Interviewer: What is the target, and where is the site?

Designer: The target is an H-NS histone family protein, possibly a single domain of it. The site spans helical surfaces and two loops.

Interviewer: The binder is an antibody Fv, numbered sequentially along each chain.

Target: MTTAEALEKIYESLANDNVELDAAIKDLKAALAAEGLKEAVVEPTRLAQNNRQGRKLMQSYFKKKGVTVTFAA

Starting design: VH: QVQLVQSGAEVKKPGASVKVSCKGSGYKFTLGRIHWVRQAPGQRLEWIGEIRPRNGDTKYNQKFKGRVTLTVDISASTAYMELSSLRSEDTAVYYCARSVKNEFTAVALFIWGQGTLVTVSS VL: DVVMTQSPLSLPVTPGEPASISCRSSQSLVASGGLIQLNWYLQKPGQSPQLLIYGASNRFSGVPDRFSGSGSGTDFTLKISRVEAEDVGVYYCMQTLQYPFTFGQGTKVEIK

Structure prediction before any mutation:
């Protein structure tokens, strides 16, 4: 699956109590590797609460799972 | 555009039941949760309960347990609140509202329906 | 249940002047991970409530920056730096840490 498709699974999981979030992160990690990308670019408007603390918590969690996340401008 | 559209006003007698609908549009209805909140004339907002459309899980304010039932029809993208054994003090505007919840967010009611006035009078 | 207490309950204001509303909870609203489960809503006359502030201090999309929230633990404040006529209505704080979710009594802001 593409990075874009894996990110859609992430957004859906975040809107749904993190259901299957770790599996979606695993898929995202694999998609990034297959596409030769070092980081996932998340659209912050897709987050229910786009604020600094929430973004930092998300980045930290994804990093522990081996995925670097940045946020689109 | 994300919207919650509620059914129209209702007038009921004491002892009857009422069922209010809340139709969601502009998002995948199975995501997040639908909450029900009421406001009696001149009173504060009062949380009734929530339902998770994905699986039908509910949480109820204990004050209403036994009289309120929350359900969903996923195919119709509609949530329902049924309140039974109505009394005059149940006269209120009933709102539905949507939240999402996860470890990275505060739980908040981002989108509200327009409200449904339920009047209970003899 | 977590009890939410607002003060003042009535707040007559002059346009252009600041306003401040207090909300106190009967127990801490800090969840594990540090997120604060306290929100502010405005109900304008004849309208549904609308979200202003979530997580004690974060403005919701489209909310003017004259609105700010602060506080942690049990003591929270909503400030309007310069009140406008469109800001009239009833302001509610709400906790979402513990079921049942509960609201404050409301603070009616009106032009004097």
């Amino acid at each position: 699956m593409t990075t874009a498709e894996a990110l859609e699974k992430i957004y859906e999981s975040l809107a749904n109590d993190n259901v299957e979030l770790d599996a979606a992160i695993k898929d995202l990690k694999a998609a990034l590797a297959a596409e030769g990308l070092k980081e996932a670019v998340v659209e912050p408007t897709r987050l229910a609460q786009n604020n600094r603390q929430g973004r930092k918590l998300m980045q930290s969690y994804f990093k522990k799972k081996g995925v670097t996340v940045t946020f689109a401008a | 555009q994300v919207q919650l559209v509620q059914s129209g006003a209702e007038v009921k007698k004491p002892g009857a039941s009422v069922k209010v609908s809340c139709k969601g549009s502009g998002y995948k209805f199975t995501l997040g949760r639908i909450h029900w909140v009421r406001q009696a004339p001149g009173q504060r907002l009062e949380w009734i309960g929530e339902i998770r459309p994905r699986n039908g899980d509910t949480k109820y304010n204990q004050k209403f347990k036994g009289r309120v039932t929350l359900t969903v029809d996923i195919s119709a993208s509609t949530a329902y609140m049924e309140l039974s054994s109505l009394r005059s003090e149940d006269t209120a505007v009933y709102y539905c509202a949507r939240s999402v919840k996860n470890e990275f967010t505060a739980v908040a009611l981002f989108i509200w329906g327009q409200g449904t006035l339920v009047t209970v009078s003899s | 249940d977590v009890v939410m207490t607002q003060s003042p309950l009535s707040l007559p204001v002059t346009p252009g002047e600041p306003a401040s509303i207090s909300c106190r909870s009967s127990q801490s609203l800090v969840a594990s991970g540090g997120l604060i489960q306290l929100n502010w809503y405005l109900q304008k006359p004849g309208q549904s409530p609308q979200l202003l502030i979530y997580g004690a201090s974060n403005r919701f999309s489209g909310v003017p920056d004259r609105f700010s929230g602060s506080g942690s633990g049990t003591d929270f404040t909503l400030k309007i730096s310069r009140v406008e006529a469109e800001d009239v209505g009833v302001y509610y704080c709400m906790q979402t840490l513990q079921y049942p979710f509960t609201f404050g009594q409301g603070t009616k802001v009106e032009i004097k």

How is a mutant judged?

Designer: Against the current lead, initially the starting design. Every structure and every effect on binding is computed from a predicted interface rather than measured.

Interviewer: What does VH Arg33→Ser do in CDR-H1?

Designer: It performs about the same in silico, so the starting design stays. Neither version settles convincingly on the target, which leaves no contacts to compare.

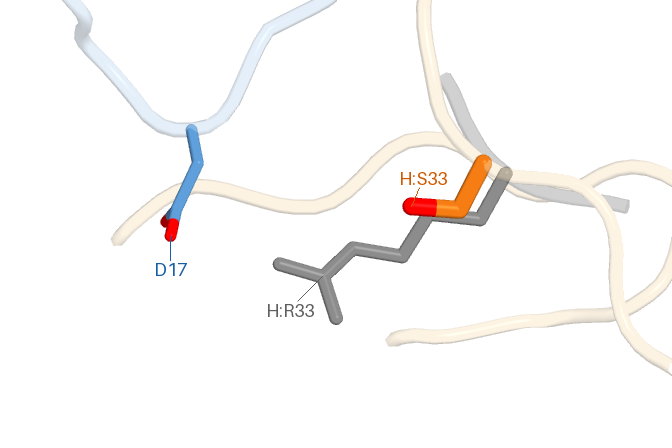
VH Arg33→Ser with target Asp17, showing the old side chain in gray, the new one in orange and target residues in blue. These views use one predicted model apiece and draw its polar contacts as dashes; the discussion ignores those that don't recur across predictions.

Interviewer: And VH Asn102→Thr with VH Phe110→His, both in CDR-H3?

Designer: That mutant is predicted to bind more weakly. It adds a branched side chain and a more polar ring, but without a reliable pose the cause is unclear.

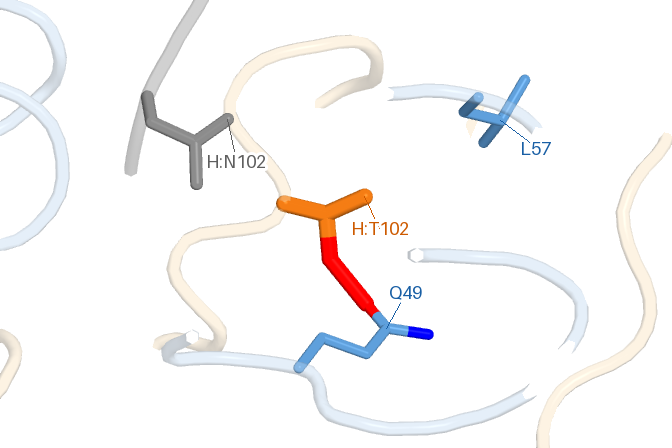
VH Asn102→Thr with target Gln49 and Leu57, the old binder overlaid on the new pose.

Interviewer: What about VH Phe110→Tyr with the framework change VL Tyr54→Arg?

Designer: The pair underperforms in silico. One ring gains a hydroxyl and another gives way to a positive charge, while the binder's placement remains uncertain.

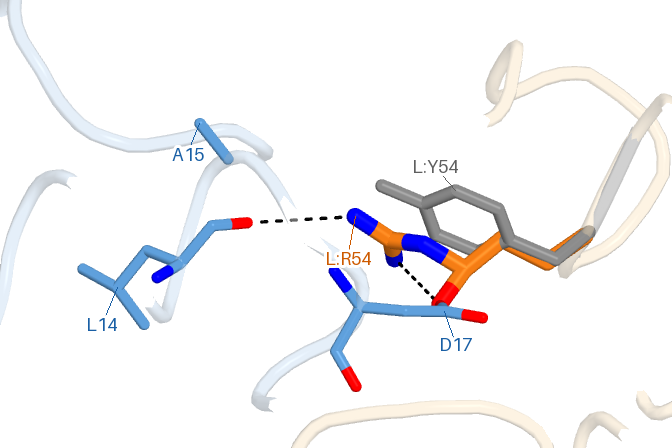
VL Tyr54→Arg with target Leu14, Ala15 and Asp17, the old binder overlaid on the new pose.

Interviewer: Suppose VH Arg33→Ser comes with VH Phe104→Leu in CDR-H3?

Designer: Predicted binding is weaker. Since the serine alone makes little difference, suspicion falls on losing the aromatic ring, though no dependable contacts confirm that.

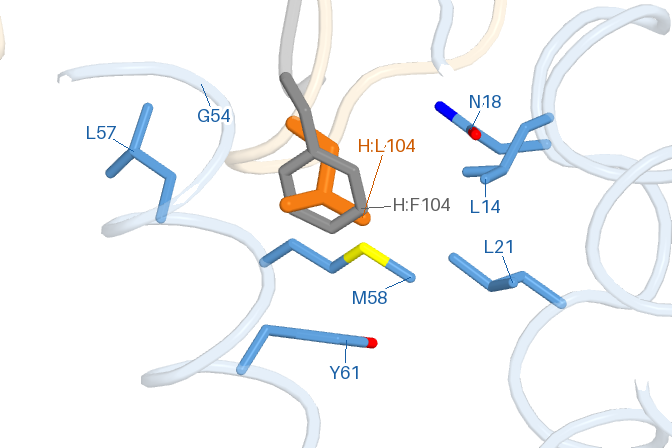
VH Phe104→Leu among target Leu14, Leu21, Met58 and Tyr61.

Interviewer: How about VH Phe104→Tyr and VH Ala106→Leu in that loop?

Designer: This mutant also underperforms in silico. Both side chains grow, but the complex is too uncertain to show whether size is the problem.

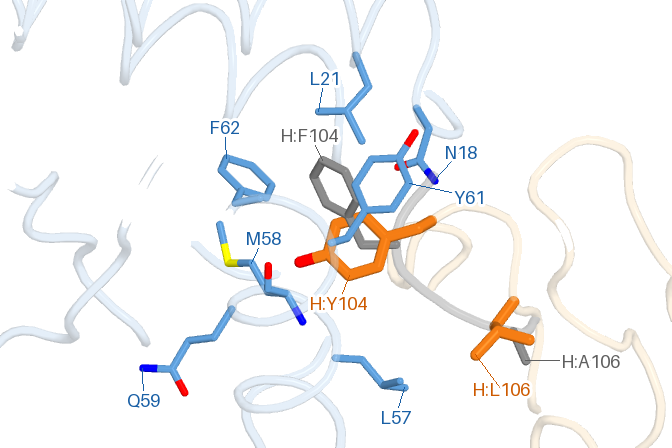
VH Phe104→Tyr and Ala106→Leu with target Leu57, Met58 and Tyr61, the old binder overlaid on the new pose.

Interviewer: And VH Lys101→Val with VH Ala106→Tyr?

Designer: It is predicted to bind more weakly. CDR-H3 loses a charge and gains a bulky ring, still without a credible pose to interpret.

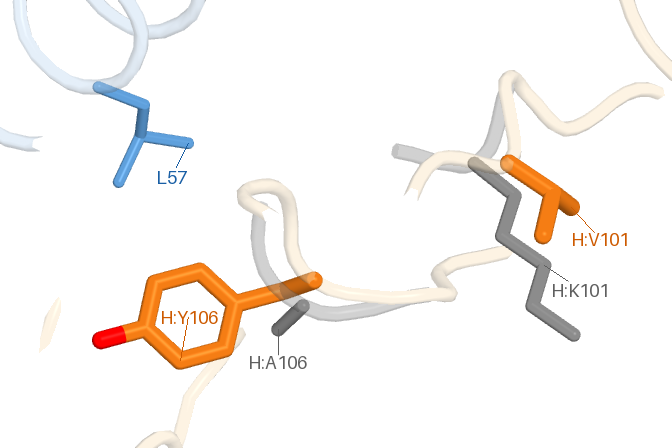
VH Lys101→Val and Ala106→Tyr with target Leu57, the old binder overlaid on the new pose.

Interviewer: What happens with VH Ala106→Val and, in CDR-L2, VL Asn58→Asp?

Designer: The mutant outperforms the start by a wide margin in silico and becomes the current lead. A well-defined pose appears, with the backbone of VH Val106 hydrogen-bonding to target Gln49 and VL Asp58 just grazing target Asn51. Valine's branching may steady the loop, but the two changes share the credit.

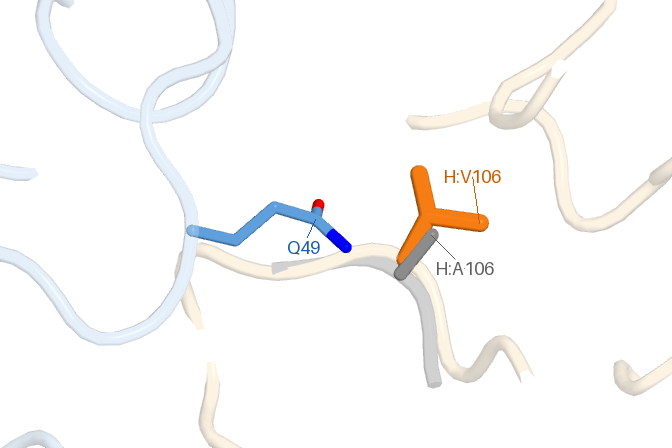
VH Ala106→Val with target Gln49.

Interviewer: From there, what do VH Lys101→Phe and VH Val106→Leu do?

Designer: Predicted binding is far weaker, and the pose becomes uncertain. In the current lead, both positions hydrogen-bond through their backbones, VH Lys101 to the backbone of target Asp17 and VH Val106 to target Gln49. The new side chains may disfavor the loop shape those bonds need.

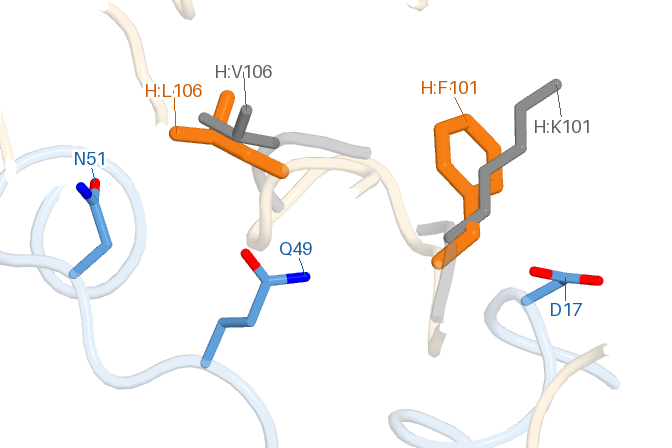
VH Lys101→Phe and Val106→Leu with target Asp17, Gln49 and Asn51.

Interviewer: And VH Phe104→Met with VH Val106→Thr?

Designer: That mutant underperforms badly in silico and has no dependable pose. VH Phe104 otherwise sits in a hydrophobic pocket formed by target Leu14, Leu21, Gly54, Leu57, Met58 and Tyr61. Flexible methionine may fill it less well than a rigid ring, while threonine keeps valine's shape but adds polarity. Either could be responsible.

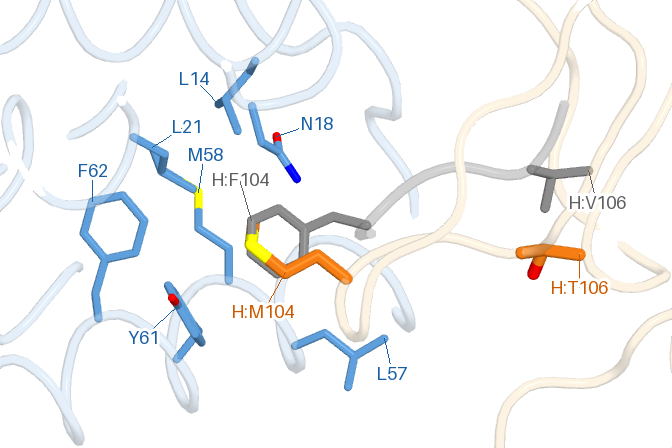
VH Phe104→Met and Val106→Thr with target Leu14, Leu57, Met58 and Tyr61.

Interviewer: What about VH Arg52→Lys in CDR-H2 with VH Asn102→Ser?

Designer: It is predicted to bind more weakly. VH Arg52 and Asn102 hydrogen-bond to the target backbone at Asn16 and Leu14, respectively, and both bonds disappear. The shorter serine only brushes target Leu14, Asp17 and Asn18. The lysine forms a salt bridge with target Asp17 and VH Leu31 gains contact with target Glu12, but these apparently do not compensate.

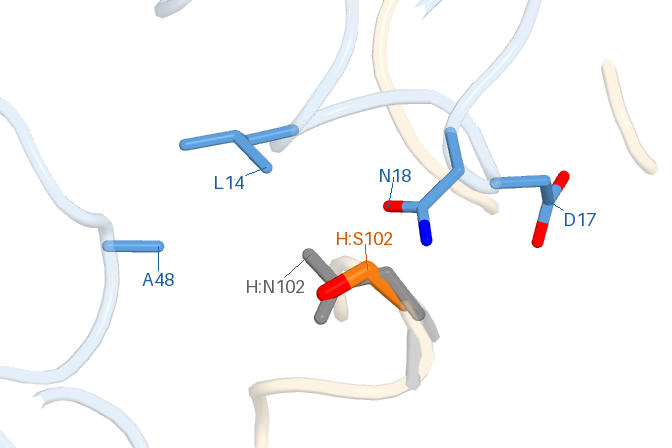
VH Asn102→Ser with target Leu14, Asp17, Asn18 and Ala48.

Interviewer: How does VH Phe104→Trp fare alongside VL Tyr54→Phe?

Designer: The pair outperforms the current lead in silico, and both changes carry forward. Tryptophan keeps the pocket contacts, reaches target Phe62 and adds a backbone hydrogen bond to target Asn51. VL Phe54 lies against target Gln49 and Asn51 just as tyrosine does, so that packing needs no hydroxyl. Elsewhere, VL Asp58 gains a salt bridge with target Arg52, while VH Arg52 loses its bond to target Asn16. Neither change is isolated.

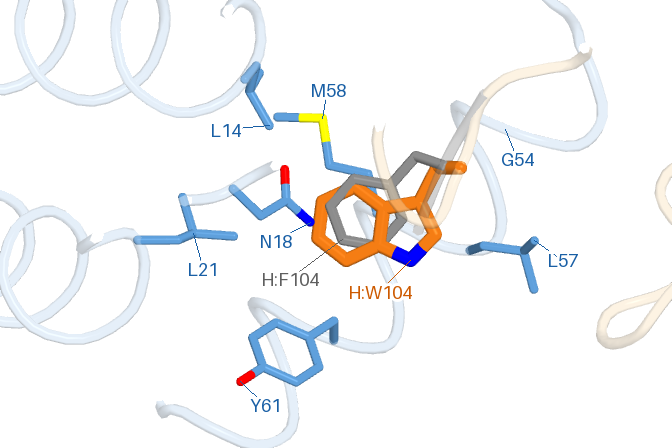
VH Phe104→Trp among target Leu14, Leu21, Met58 and Tyr61.

Interviewer: What if VH Asn102→Thr accompanies the reversal VL Phe54→Tyr?

Designer: The mutant is predicted to bind much more weakly. Threonine still rests against target Asp17 and Asn18 but lacks asparagine's bond to the backbone of target Leu14. The VL ring keeps its contacts. The links from VH Trp104 to target Asn51 and from VL Asp58 to target Arg52 also go. These losses may outweigh new bonds to the target backbone at Ala15 and Asn16.

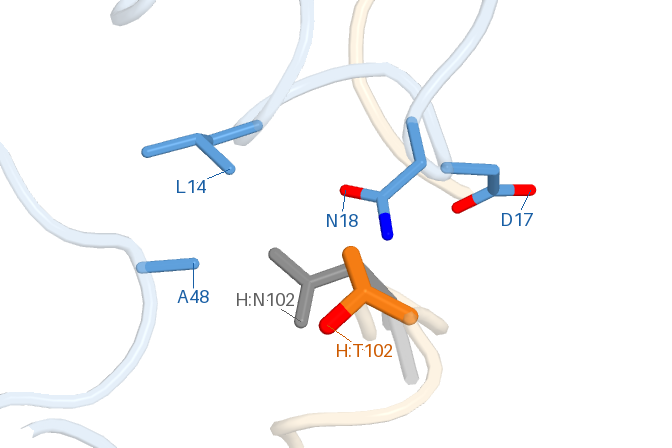
VH Asn102→Thr with target Leu14, Asp17, Asn18 and Ala48.

Interviewer: And VH Val106→Asn alone?

Designer: In silico, it underperforms by a large margin. Asparagine hydrogen-bonds to target Asn51, replacing valine's backbone bond to target Gln49. VH Trp104 loses its own bond to that asparagine of the target, and VL Leu35 leaves target Leu57, although VH gains contacts at target Glu12, Ala15 and Asp17. The new polar side chain seems to shift the wider fit unfavorably.

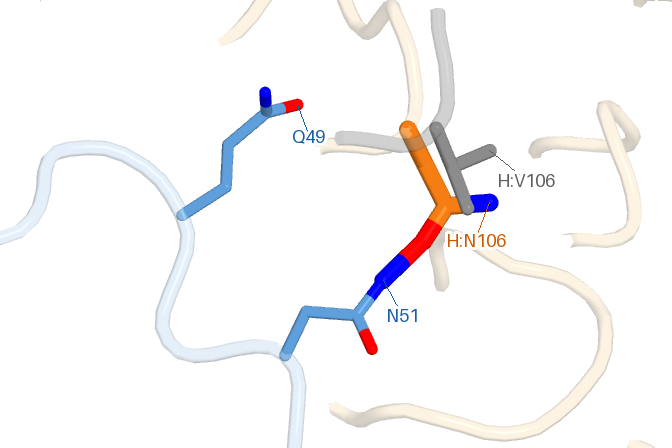
VH Val106→Asn with target Gln49 and Asn51.

Interviewer: What does VH Arg54→Tyr do in CDR-H2?

Designer: This mutant is predicted to bind more tightly and becomes the current lead. Both side chains lean on target Asn16, but a flat ring may cover it better than a flexible, charged chain. The backbone bond between VH Lys101 and target Asp17 also returns.

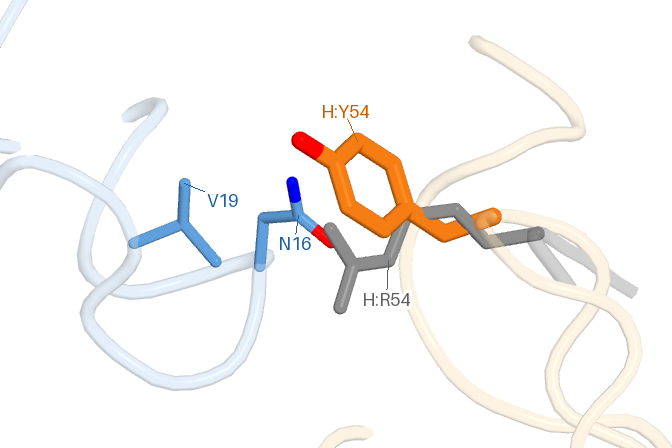
VH Arg54→Tyr with target Asn16 and Val19.

Interviewer: And VH Lys28→Met in CDR-H1?

Designer: Predicted binding is much weaker. Lysine forms a salt bridge with target Glu12, whereas methionine finds no lasting contact. Since the two are similar in length, the charge probably matters. VL Asp58 also loses a hydrogen bond to the backbone of target Arg52.

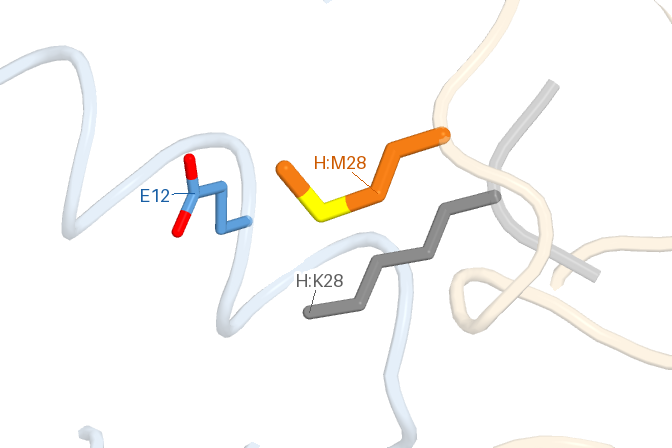
VH Lys28→Met with target Glu12.

Interviewer: What about the reversal VH Trp104→Phe with VL Gly33→Asn in CDR-L1?

Designer: Together they outperform the current lead in silico, and both are kept. VL Asn33 retains glycine's backbone bond to target Gln53 and adds packing against target Leu57. Phenylalanine stays in the pocket but gives up target Gly54, Phe62 and the bond to Asn51.

CDR-H3 also readjusts. VH Thr105 bonds to the target backbone at Ala48 and Gln49, VH Val106 loses a bond to target Gln49, and VH Asn102 shifts its packing from target Asp17 and Asn18 to Leu14. Because each swap between the two rings comes with a VL change, neither ring is shown to be superior.

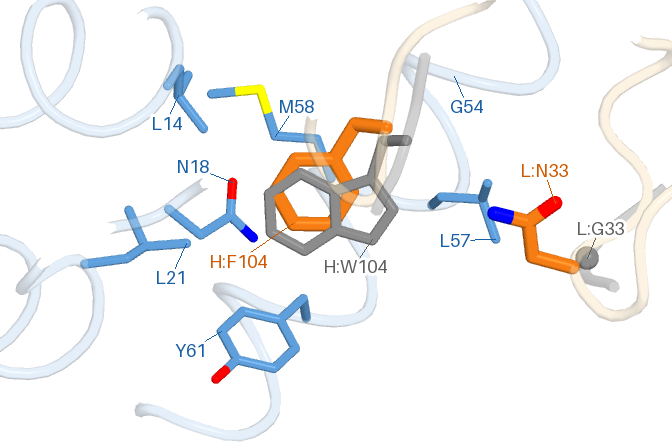
VH Trp104→Phe and VL Gly33→Asn with target Leu14, Leu57, Met58 and Tyr61.

Interviewer: How do VH Phe104→His and VL Gly34→Asn fare?

Designer: They underperform severely in silico. Histidine keeps only target Met58 and Tyr61, losing the pocket's leucines, and VH Thr105 loses its bonds to the target backbone. VL position 34 merely skims target Gln53 either way. That points toward the smaller, more polar ring, without proving it.

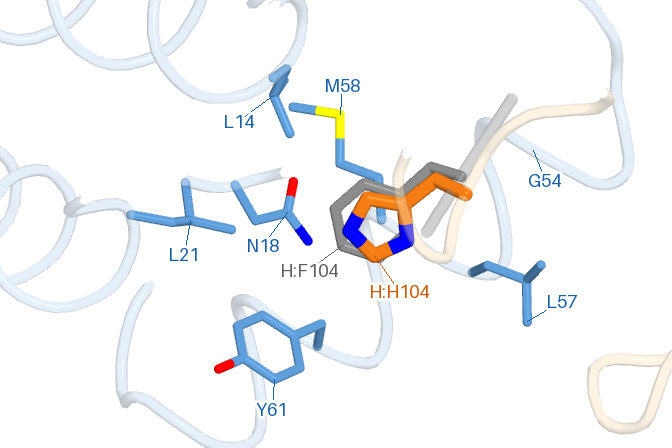
VH Phe104→His among target Leu14, Leu21, Met58 and Tyr61.

Interviewer: And VH Phe104→Lys with VL Asn33→Asp?

Designer: The mutant is predicted to bind far more weakly, and its placement becomes unreliable. Lysine would bring a charge into the hydrophobic pocket, and aspartate another beside target Leu57. Burying either is likely to be costly.

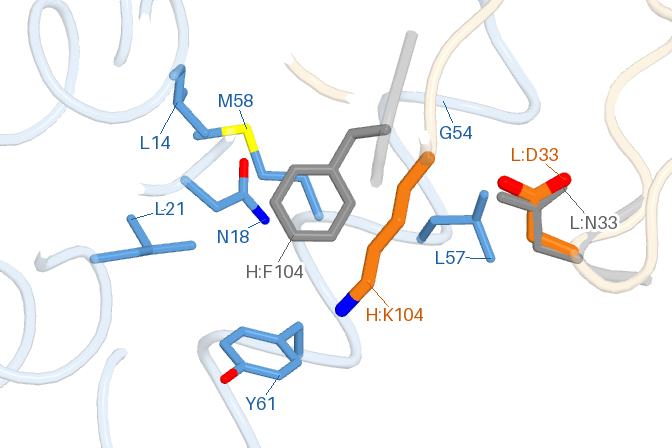
VH Phe104→Lys and VL Asn33→Asp overlaid on the earlier design's pose, with target Leu14, Leu57, Met58 and Tyr61.

Interviewer: Which design is best overall?

Designer: The one carrying VH Arg54→Tyr and Ala106→Val with VL Gly33→Asn, Tyr54→Phe and Asn58→Asp. It is predicted to bind far more tightly than the start, with a confidently modelled interface.

Final design: VH: QVQLVQSGAEVKKPGASVKVSCKGSGYKFTLGRIHWVRQAPGQRLEWIGEIRPYNGDTKYNQKFKGRVTLTVDISASTAYMELSSLRSEDTAVYYCARSVKNEFTVVALFIWGQGTLVTVSS VL: DVVMTQSPLSLPVTPGEPASISCRSSQSLVASNGLIQLNWYLQKPGQSPQLLIFGASDRFSGVPDRFSGSGSGTDFTLKISRVEAEDVGVYYCMQTLQYPFTFGQGTKVEIK

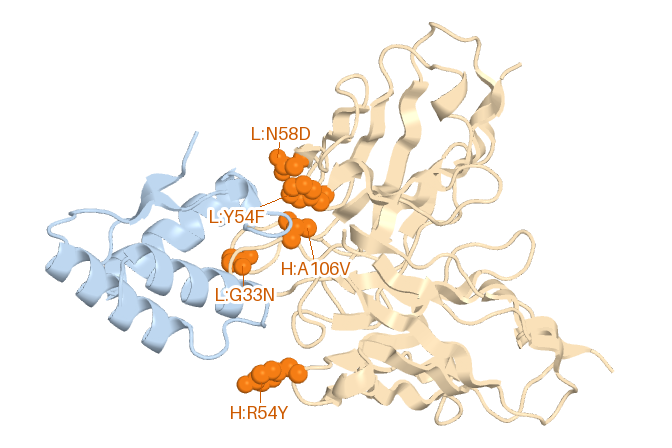
The whole final complex, with the target pale blue, the binder pale orange and side chains that differ from the start as orange spheres.

Interviewer: So what does this target want from a binder?

Designer: The predictions favor a hydrophobic aromatic ring, phenylalanine or tryptophan, at VH 104 in the pocket between the target's helices. Around it, they favor VH Asn102 and Thr105 bonding to the target backbone, and a compact, nonpolar valine at VH 106.

Positive side chains meet the target's acids: VH Lys28 at target Glu12, and VH Arg33 and Arg52 at target Asp17. Rings cover the target's loops, with VH Tyr54 on target Asn16 and Val19, and VH Phe110 and VL Phe54 on target Gln49. VL Asn33 and Leu35 meet target Gln53 and Leu57, while VL Asp58 bonds to target Asn51.

The clearest things to avoid are removing the charge at VH 28 and putting asparagine at VH 106. From paired changes, the predictions also disfavor polar, charged or non-aromatic residues at VH 104, bulkier ones at VH 106, and serine or threonine at VH 102.